A binder for this site faces a problem of mixed chemistry: it must cover beta strands rich in alanine and valine, which offer shallow nonpolar contact, while accommodating charged side chains and exposed backbone at their edges. The target is a cupin type-1 domain-containing protein from unclassified Nitrososphaerota, and the binder is a helical miniprotein of 80 residues.

Target sequence: MAGRGASQRARPEYFTGRVRLVEAARAGRGEATRVFDVRFYAGARTKLHSHTGPQVLVATAGSGSLVTYRRAGSRIVRVSRTRLSPGTAAYIPAGQLHTHGSTSAARMFSHIAVNLPARAGRESEAAWYDSDLSTYATRI

Starting binder: MAEELERAFKQLEKAKKKMEKAGLDDEDMDDIVETLKKYVEAIIKRAKEDDDDDEVRRRIRIAINTIKALIKLFERKKKR

Modelled complex:
Amino acid sequence: MAGRGASQRARPEYFTGRVRLVEAARAGRGEATRVFDVRFYAGARTKLHSHTGPQVLVATAGSGSLVTYRRAGSRIVRVSRTRLSPGTAAYIPAGQLHTHGSTSAARMFSHIAVNLPARAGRESEAAWYDSDLSTYATRI
Amino acid sequence: MAEELERAFKQLEKAKKKMEKAGLDDEDMDDIVETLKKYVEAIIKRAKEDDDDDEVRRRIRIAINTIKALIKLFERKKKR
């Protein structure tokens, strides 16, 4: 992740398409709470991941969705799907496997993300998995 | 517009004091409020530097709607 506080293209191995992500603010304990502006272009989504701290998403434009998952042995199974329209917010607990992004190949989806610190006040970190949701063992 | 934004933050502060939170403690809530204040200041400042009154108004509305969405989220986690 090159550059903070400036617009940058998100790393392609973590997303299914073009995503712009900008860290717009940080504060709180240890300066470890971070707010991002995120824009998903043309149907783009995150790949499967989790964060070591809690995350809150607030949709600001377009149409998106949040999908959560759990492990079932060697498989990853879908647990829920929540639509994200402007003005809605979603809470993602630390460790929760999820994907999110645009629901439409035709248009963009924008949201802010608030990444809260992991335990002991450490900055939250993401763990990323391969996009093949039928085989959980793929590593970033 | 500034007064409406300040009232929205005041409402968020009151809401966080009286809400039960699934997985968010008081420190998490304080961090959210503090960091959102910096976020709002940054996006409004950027829009004003571009001398675009419509963009300033739009960003303030987004900030207010973001705060309202968070209040609703926190209230949905309450149990009675």
């Amino acid at each position: 992740m090159a550059g903070r506080g400036a617009s940058q293209r998100a790393r392609p191995e973590y997303f299914t398409g073009r995503v712009r992500l900008v860290e717009a603010a940080r504060a709180g304990r240890g300066e470890a709470t971070r707010v991002f502006d995120v824009r998903f272009y043309a149907g783009a989504r995150t790949k499967l991941h989790s964060h070591t701290g809690p995350q809150v998403l607030v949709a600001t434009a377009g149409s998106g969705s949040l999908v959560t998952y759990r492990r079932a042995g060697s498989r990853i199974v879908r647990v829920s799907r929540t639509r994200l329209s402007p003005g809605t917010a979603a809470y993602i607990p630390a460790g929760q496997l999820h994907t999110h992004g645009s629901t439409s190949a035709a248009r963009m989806f924008s949201h802010i993300a608030v990444n809260l610190p992991a335990r002991a006040g450490r900055e939250s970190e993401a763990a990323w998995y391969d996009s093949d949701l039928s085989t959980y063992a793929t590593r970033i | 517009m500034a007064e409406e934004l300040e009232r929205a933050f005041k409402q968020l502060e009151k809401a966080k004091k009286k809400m039960e939170k699934a997985g968010l403690d008081d420190e998490d809530m304080d961090d959210i409020v503090e960091t959102l204040k910096k976020y709002v200041e940054a996006i409004i400042k950027r829009a004003k530097e571009d001398d675009d009154d419509d963009e300033v108004r739009r960003r303030i509305r987004i900030a207010i709607n973001t705060i309202k969405a968070l209040i609703k989220l926190f209230e949905r986690k309450k149990k009675r």

Every structure and outcome here comes from a structure prediction model, and no binding has been measured. The binder meets the target mainly through helices 2 and 3. Each mutant is made from the current lead and compared with it, beginning with the starting binder.

## Mutant 1: positions 32 and 39

What happens when binder Ile32 goes to Gln and Tyr39 to Arg? The pair is predicted to be severely damaging. In the current lead, these helix 2 residues cover nonpolar surface: Ile32 lies against target Leu116, and Tyr39 against target Ala24, Val35 and Ile112, with a hydrogen bond to target Asp37. The mutant cannot be placed reliably, perhaps because polar side chains cover these patches poorly.

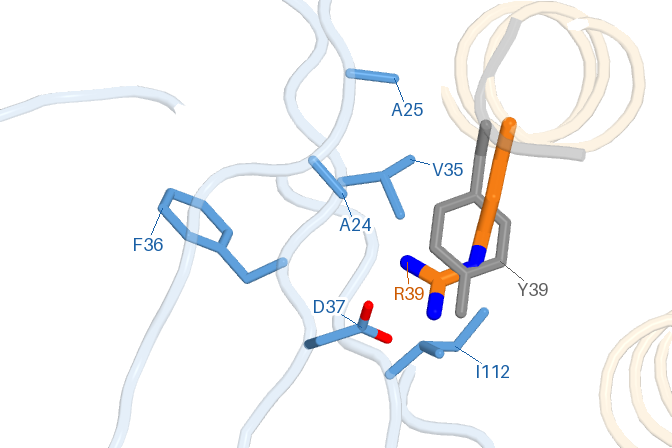
Tyr39 to Arg, overlaid on the lead's pose near target Ala24, Val35, Asp37 and Ile112, with the old side chain gray, the new one orange and target residues blue. Throughout, dashed lines are the polar contacts of just the one model drawn; only those that persist from model to model count as bonds in the text.

## Mutant 2: positions 34 and 69

How does the binder fare with Glu34 to Asp and Ala69 to Gln? It underperforms in silico. Glu34 on helix 2 rests against target Ala27, whereas the shorter Asp only grazes Ala27 and Gly28. On helix 3, Gln69 keeps the contact that alanine makes with target Gly87. Either the reduced packing or the added polar bulk could be responsible.

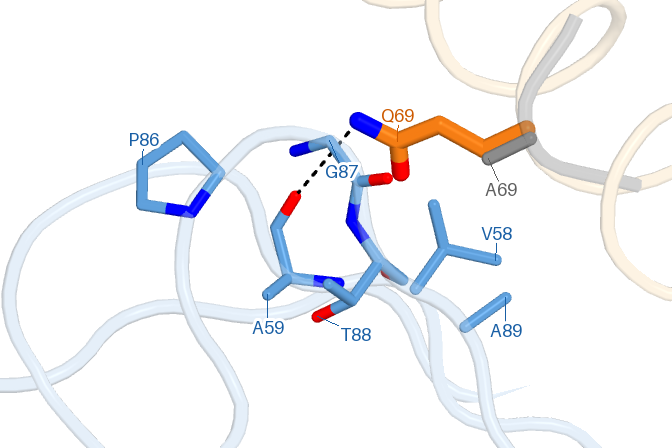
Ala69 to Gln, with target Val58, Gly87 and Ala89.

## Mutant 3: positions 34 and 39

What about binder Glu34 to Ala together with Tyr39 to Arg? This is computed to be highly unfavorable. Ala34 hardly reaches target Ala27. Arg39 forms a salt bridge with target Asp37 and still meets Ile112, but gives up target Ala24 and Val35. Binder Asp31 also loses its packing against target Gly28 and Arg29 and its hydrogen bond to the Arg29 backbone. A new charge pair apparently cannot repay these losses.

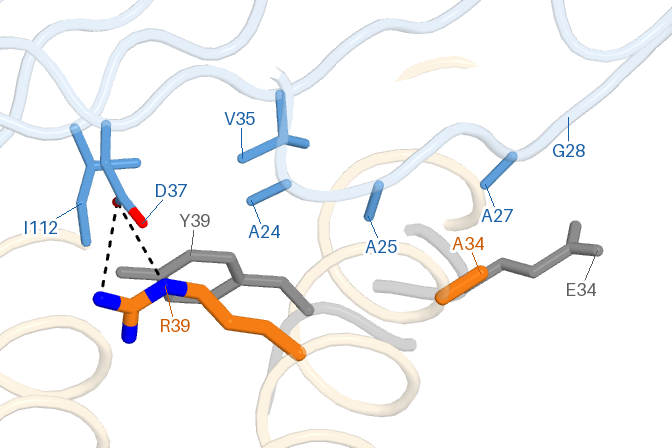
Tyr39 to Arg and Glu34 to Ala, with target Ala24, Ala27, Val35, Asp37 and Ile112.

## Mutant 4: positions 32 and 70

What do two new binder charges, Ile32 to Glu and Leu70 to Arg, bring? The mutant underperforms by a wide margin in silico. Ile32 normally contacts target Leu116, and Leu70 on helix 3 contacts target Val58; after the mutations, no dependable arrangement emerges. Charged groups must shed water to sit against such hydrocarbon side chains, which is a likely cost.

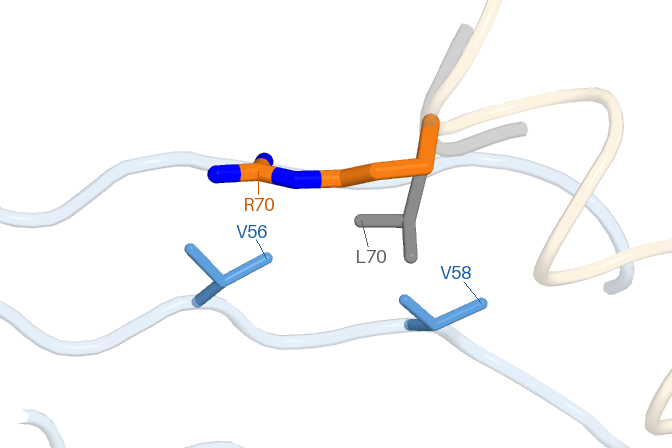
Leu70 to Arg, overlaid on the lead's pose beside target Val56 and Val58.

## Mutant 5: positions 31 and 69

How does binder Asp31 to Val combine with Ala69 to Gln? The predicted damage is large, and the binder's position becomes uncertain. In the current lead, Asp31 on helix 2 forms a salt bridge with target Arg29 and hydrogen bonds to the Arg29 backbone and target Thr33. Valine can supply none of these. The milder result of mutant 2, which also has Gln69, points toward Asp31 without isolating it.

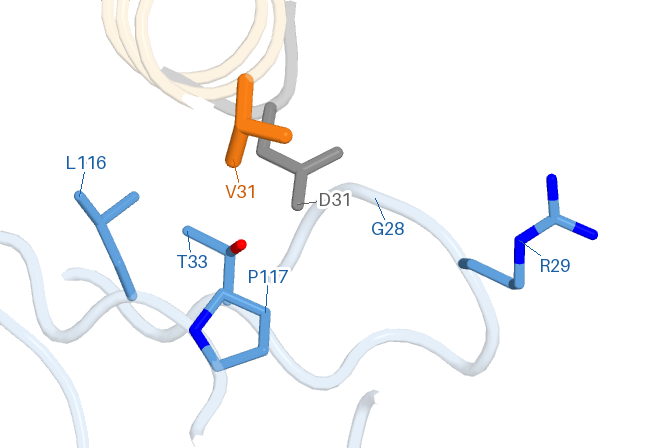
Asp31 to Val, with target Gly28, Arg29 and Thr33.

## Mutant 6: positions 35 and 73

What follows from binder Thr35 to Asp and Leu73 to Ala? The combination is computed to be strongly unfavorable. Thr35 on helix 2 nestles among target Ala25, Arg26, Ala27, Thr33 and Val35, while Leu73 on helix 3 covers target Ala89 and Tyr91. The mutant has no trustworthy placement. Plausibly, it buries a charge at the first site and leaves a gap at the second.

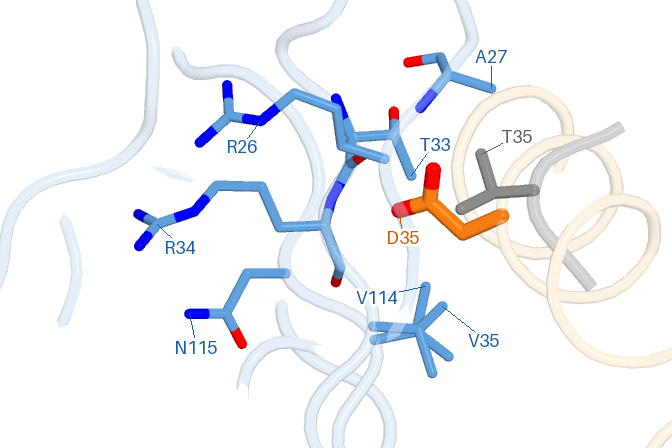
Thr35 to Asp, overlaid on the lead's pose among target Arg26, Ala27, Thr33 and Val35.

## Mutant 7: positions 24 and 35

And if binder Thr35 goes to Asn, alongside Leu24 to Pro? This mutant falls far below the current lead in silico, with no clear docking position. Leu24, in a binder loop, normally leans on target Pro54 and Tyr91, and proline would restrict that loop's backbone. Asn is neutral, but longer and more polar than threonine, so it may fit poorly in the close quarters around position 35.

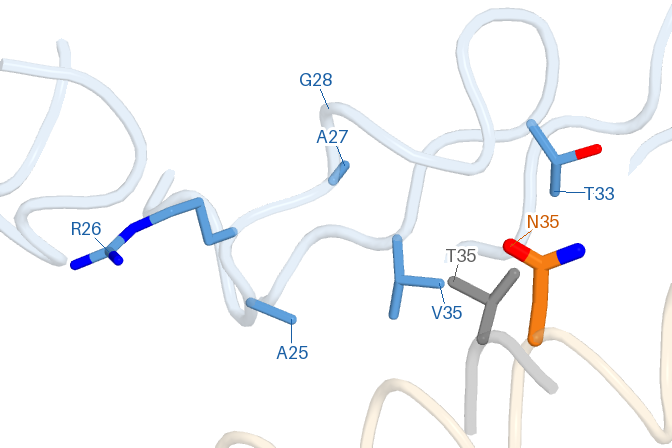
Thr35 to Asn, with target Ala25, Arg26, Ala27, Thr33 and Val35.

## Mutant 8: positions 36 and 46

What is the effect of binder Leu36 to Ile and Arg46 to Leu? The pair is predicted to be advantageous, and this mutant becomes the current lead. Neither helix 2 position has a lasting target contact beforehand; afterward, Ile36 just brushes target Val35 and Leu46 still has none.

The larger changes occur elsewhere. Binder Ile62, Ala69 and Leu73 gain contacts with target Ile112, Val58 and Val56, respectively, while binder Tyr39 leaves target Ile112 and Asp37, hydrogen bond included. The helices may settle differently, bringing helix 3 closer to the strands, but neither mutation can be credited alone.

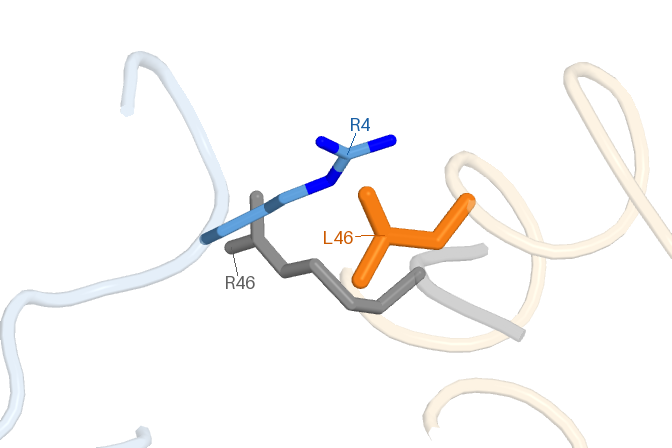
Arg46 to Leu, with target Arg4.

## Mutant 9: positions 31 and 39

How do binder Asp31 to Asn and Tyr39 to His compare with this new lead? They are computed to be very unfavorable, leaving the complex poorly defined. Asn resembles Asp in shape but lacks the charge that pairs with target Arg29. His offers a smaller, more polar ring where Tyr39 covers target Ala24 and Val35. Similar shape seems insufficient at one or both positions.

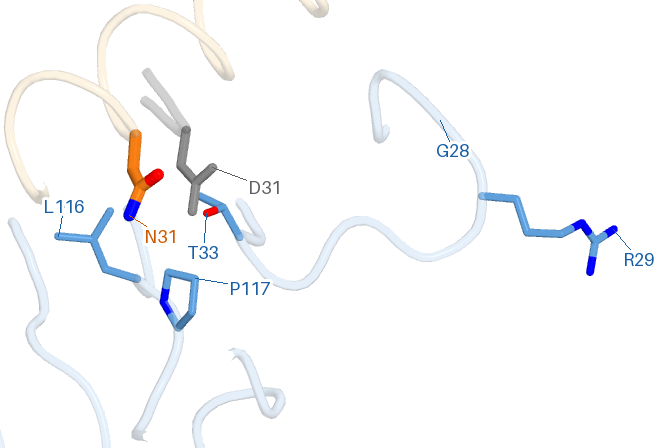
Asp31 to Asn, with target Gly28, Arg29 and Thr33.

## Mutant 10: positions 31 and 49

What comes of binder Asp31 to Trp with Glu49 to Ile? Heavy damage is predicted, and the model finds no convincing complex. Glu49 on helix 2 has no persistent target contact to lose. Tryptophan, however, puts a bulky neutral ring where a small carboxylate engages target Arg29 and Thr33, making it the likelier cause.

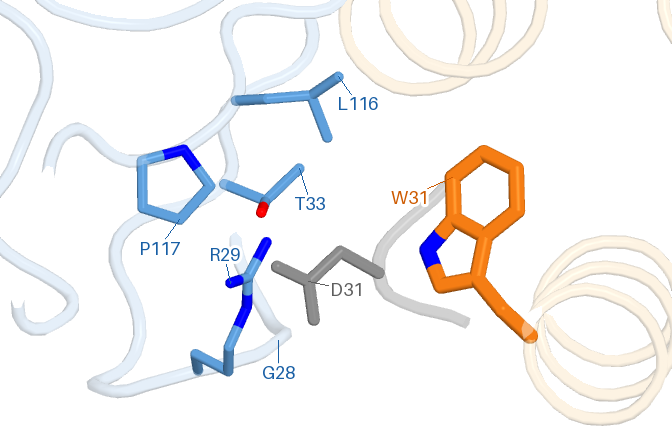
Asp31 to Trp, overlaid on the lead's pose near target Gly28, Arg29 and Thr33.

## Mutant 11: positions 36 and 39

Where do binder Ile36 to Lys and Tyr39 to His take the design? It greatly underperforms in silico. Position 36 loses its light touch on target Val35, and position 39 its hold on target Ala24 and Val35. Binder Thr35 also parts from target Ala25 and Arg26, and binder Thr66 from target Ile112. A salt bridge appears between binder Lys38 and target Glu31, but again it seems a poor exchange for packing.

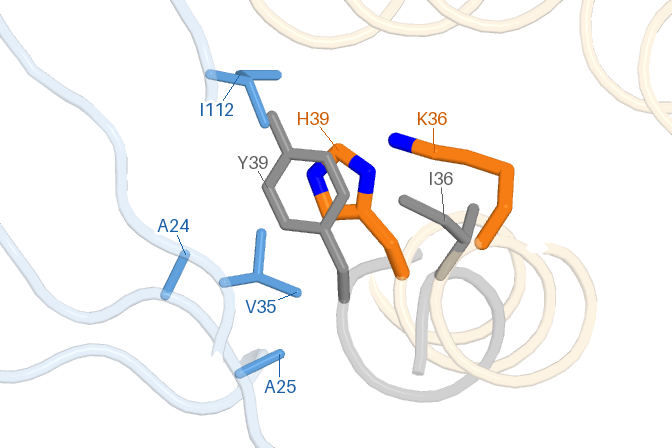
Tyr39 to His and Ile36 to Lys, with target Ala24, Ala25, Val35 and Ile112.

## Mutant 12: positions 27 and 73

What if binder Glu27 and Leu73 both go to Met? The computed effect is sharply unfavorable, with no reliable binding geometry. In the current lead, Glu27 on helix 2 forms a salt bridge with target Arg29, and Leu73 sits against target Val56 and Ala89. Methionine removes the charge from the first and replaces the second with a more flexible chain; either could matter.

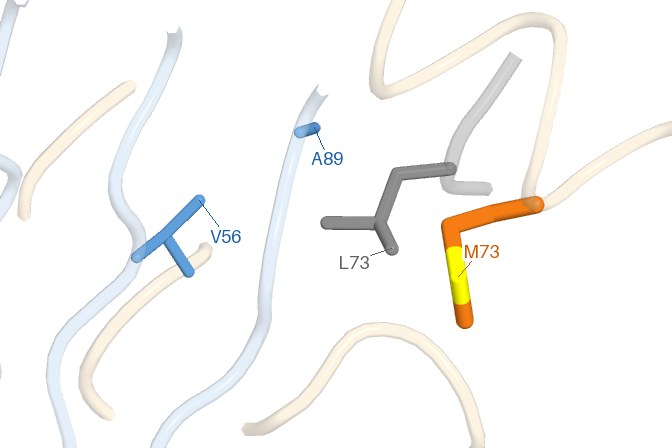
Leu73 to Met, overlaid on the lead's pose beside target Val56 and Ala89.

## Mutant 13: positions 49 and 69

How does the binder respond to Glu49 to Leu and Ala69 to Ile? These mutations are predicted to be highly damaging, and its placement is unresolved. Glu49 makes no regular contact, but Ala69 lies against target Val58 and Gly87. Isoleucine may be too large for that space, a reading consistent with both Gln69 mutants.

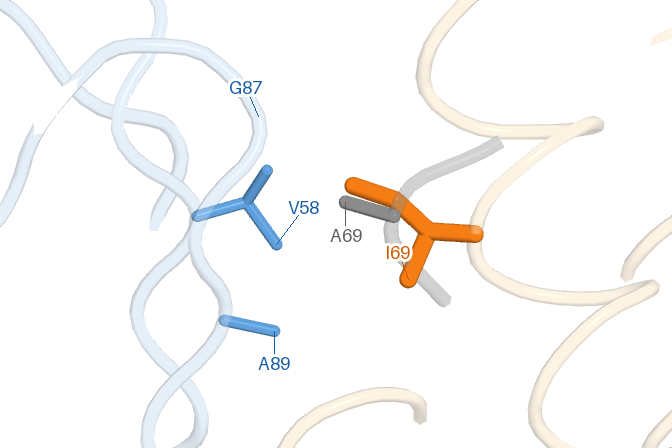
Ala69 to Ile, overlaid on the lead's pose near target Val58, Gly87 and Ala89.

## Mutant 14: positions 59 and 72

What do binder Arg59 to Phe and Lys72 to Arg do on helix 3? The mutant outperforms the current lead in silico and takes its place. Arg59 only skims target Arg4, a like charge, whereas Phe59 rests against the nonpolar target Met1. Lys72 has no stable partner, but the longer Arg72 donates a hydrogen bond to the backbone of target Gly87. Both contacts could help, and their shares cannot be separated.

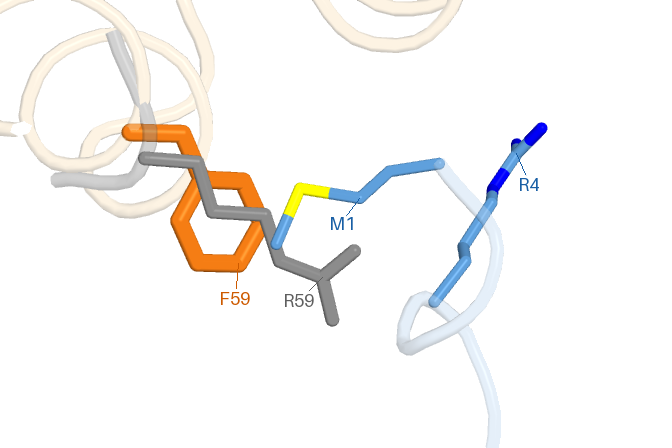
Arg59 to Phe, with target Met1 and Arg4.

## Mutant 15: positions 59 and 70

What results from binder Phe59 to Gln and Leu70 to Glu? The pair is computed to be deeply unfavorable and yields no credible docking. It removes the ring that meets target Met1 and puts a carboxylate where Leu70 lightly touches target Val56 and Val58. Even a marginal contact may lie in surroundings too nonpolar for a charge.

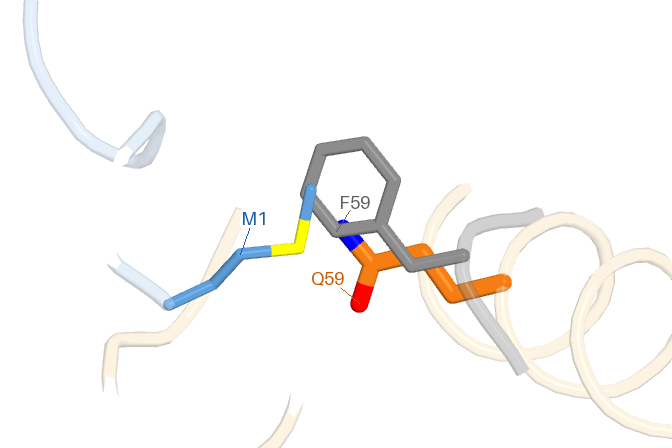
Phe59 to Gln, overlaid on the lead's pose beside target Met1.

## Mutant 16: positions 36 and 70

How do binder Ile36 to Leu and Leu70 to Lys perform? They underperform badly in silico, and the binder's location is again uncertain. The first restores the starting residue where Ile36 grazes target Val35. The second brings a charge near target Val56 and Val58. Arg, Glu and Lys at position 70 all accompany large predicted losses, suggesting that neither sign suits it, although each comes with another mutation.

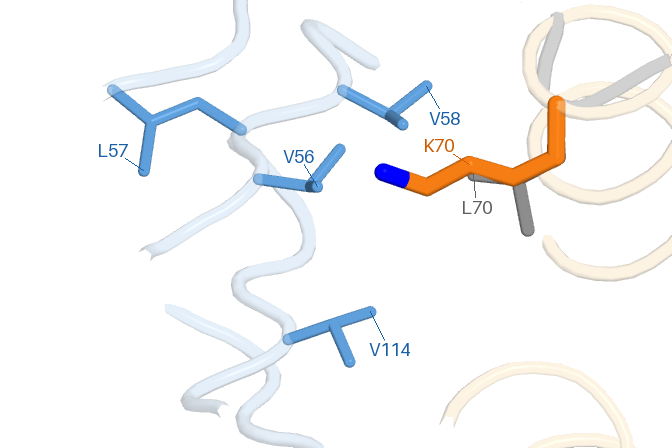
Leu70 to Lys, overlaid on the lead's pose near target Val56, Val58 and Val114.

## What the target asks of a binder

The best design overall is mutant 14, which carries Leu36 to Ile, Arg46 to Leu, Arg59 to Phe and Lys72 to Arg. It far outperforms the starting binder in silico, and its interface is predicted with confidence.

Final binder: MAEELERAFKQLEKAKKKMEKAGLDDEDMDDIVETIKKYVEAIIKLAKEDDDDDEVRRFIRIAINTIKALIRLFERKKKR

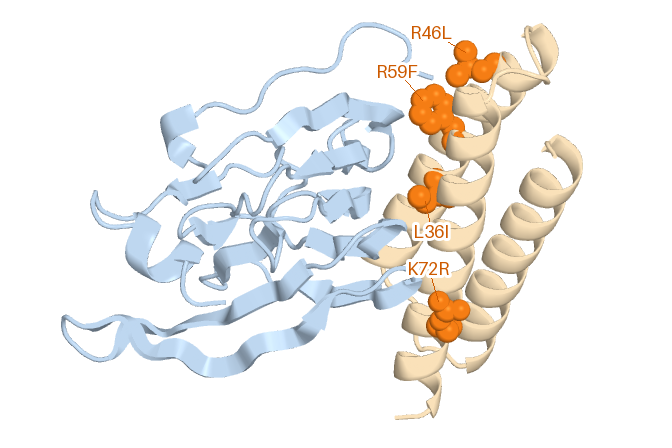
The whole final complex, with the target pale blue, the binder pale orange and side chains that differ from the start as orange spheres.

Because all mutations come in pairs, preferences at single positions are inferences. On helix 2, the predictions favor acidic residues around target Arg29: binder Glu27, Asp28 and especially Asp31, which also hydrogen bonds to target Thr33. Further along, they favor nonpolar Ile32 against target Leu116, compact Thr35 against the strands, and Tyr39 over target Ala24 and Val35. Binder Ile36 and Leu46 are favored as a pair, apparently through indirect effects.

On helix 3, the modelled interface rests on binder Ile62, Thr66, a small Ala69 and Leu73, which together cover target Val56, Val58, Thr60 and Ile112, with binder Leu70 kept nonpolar nearby. At the edges, the predictions favor aromatic Phe59 against target Met1 together with Arg72 reaching the target Gly87 backbone.

The predictions disfavor removing the acid at binder position 31, adding bulk at 69, placing charged or more polar residues at 32, 35, 39 or 70, and trading nonpolar packing for a new salt bridge.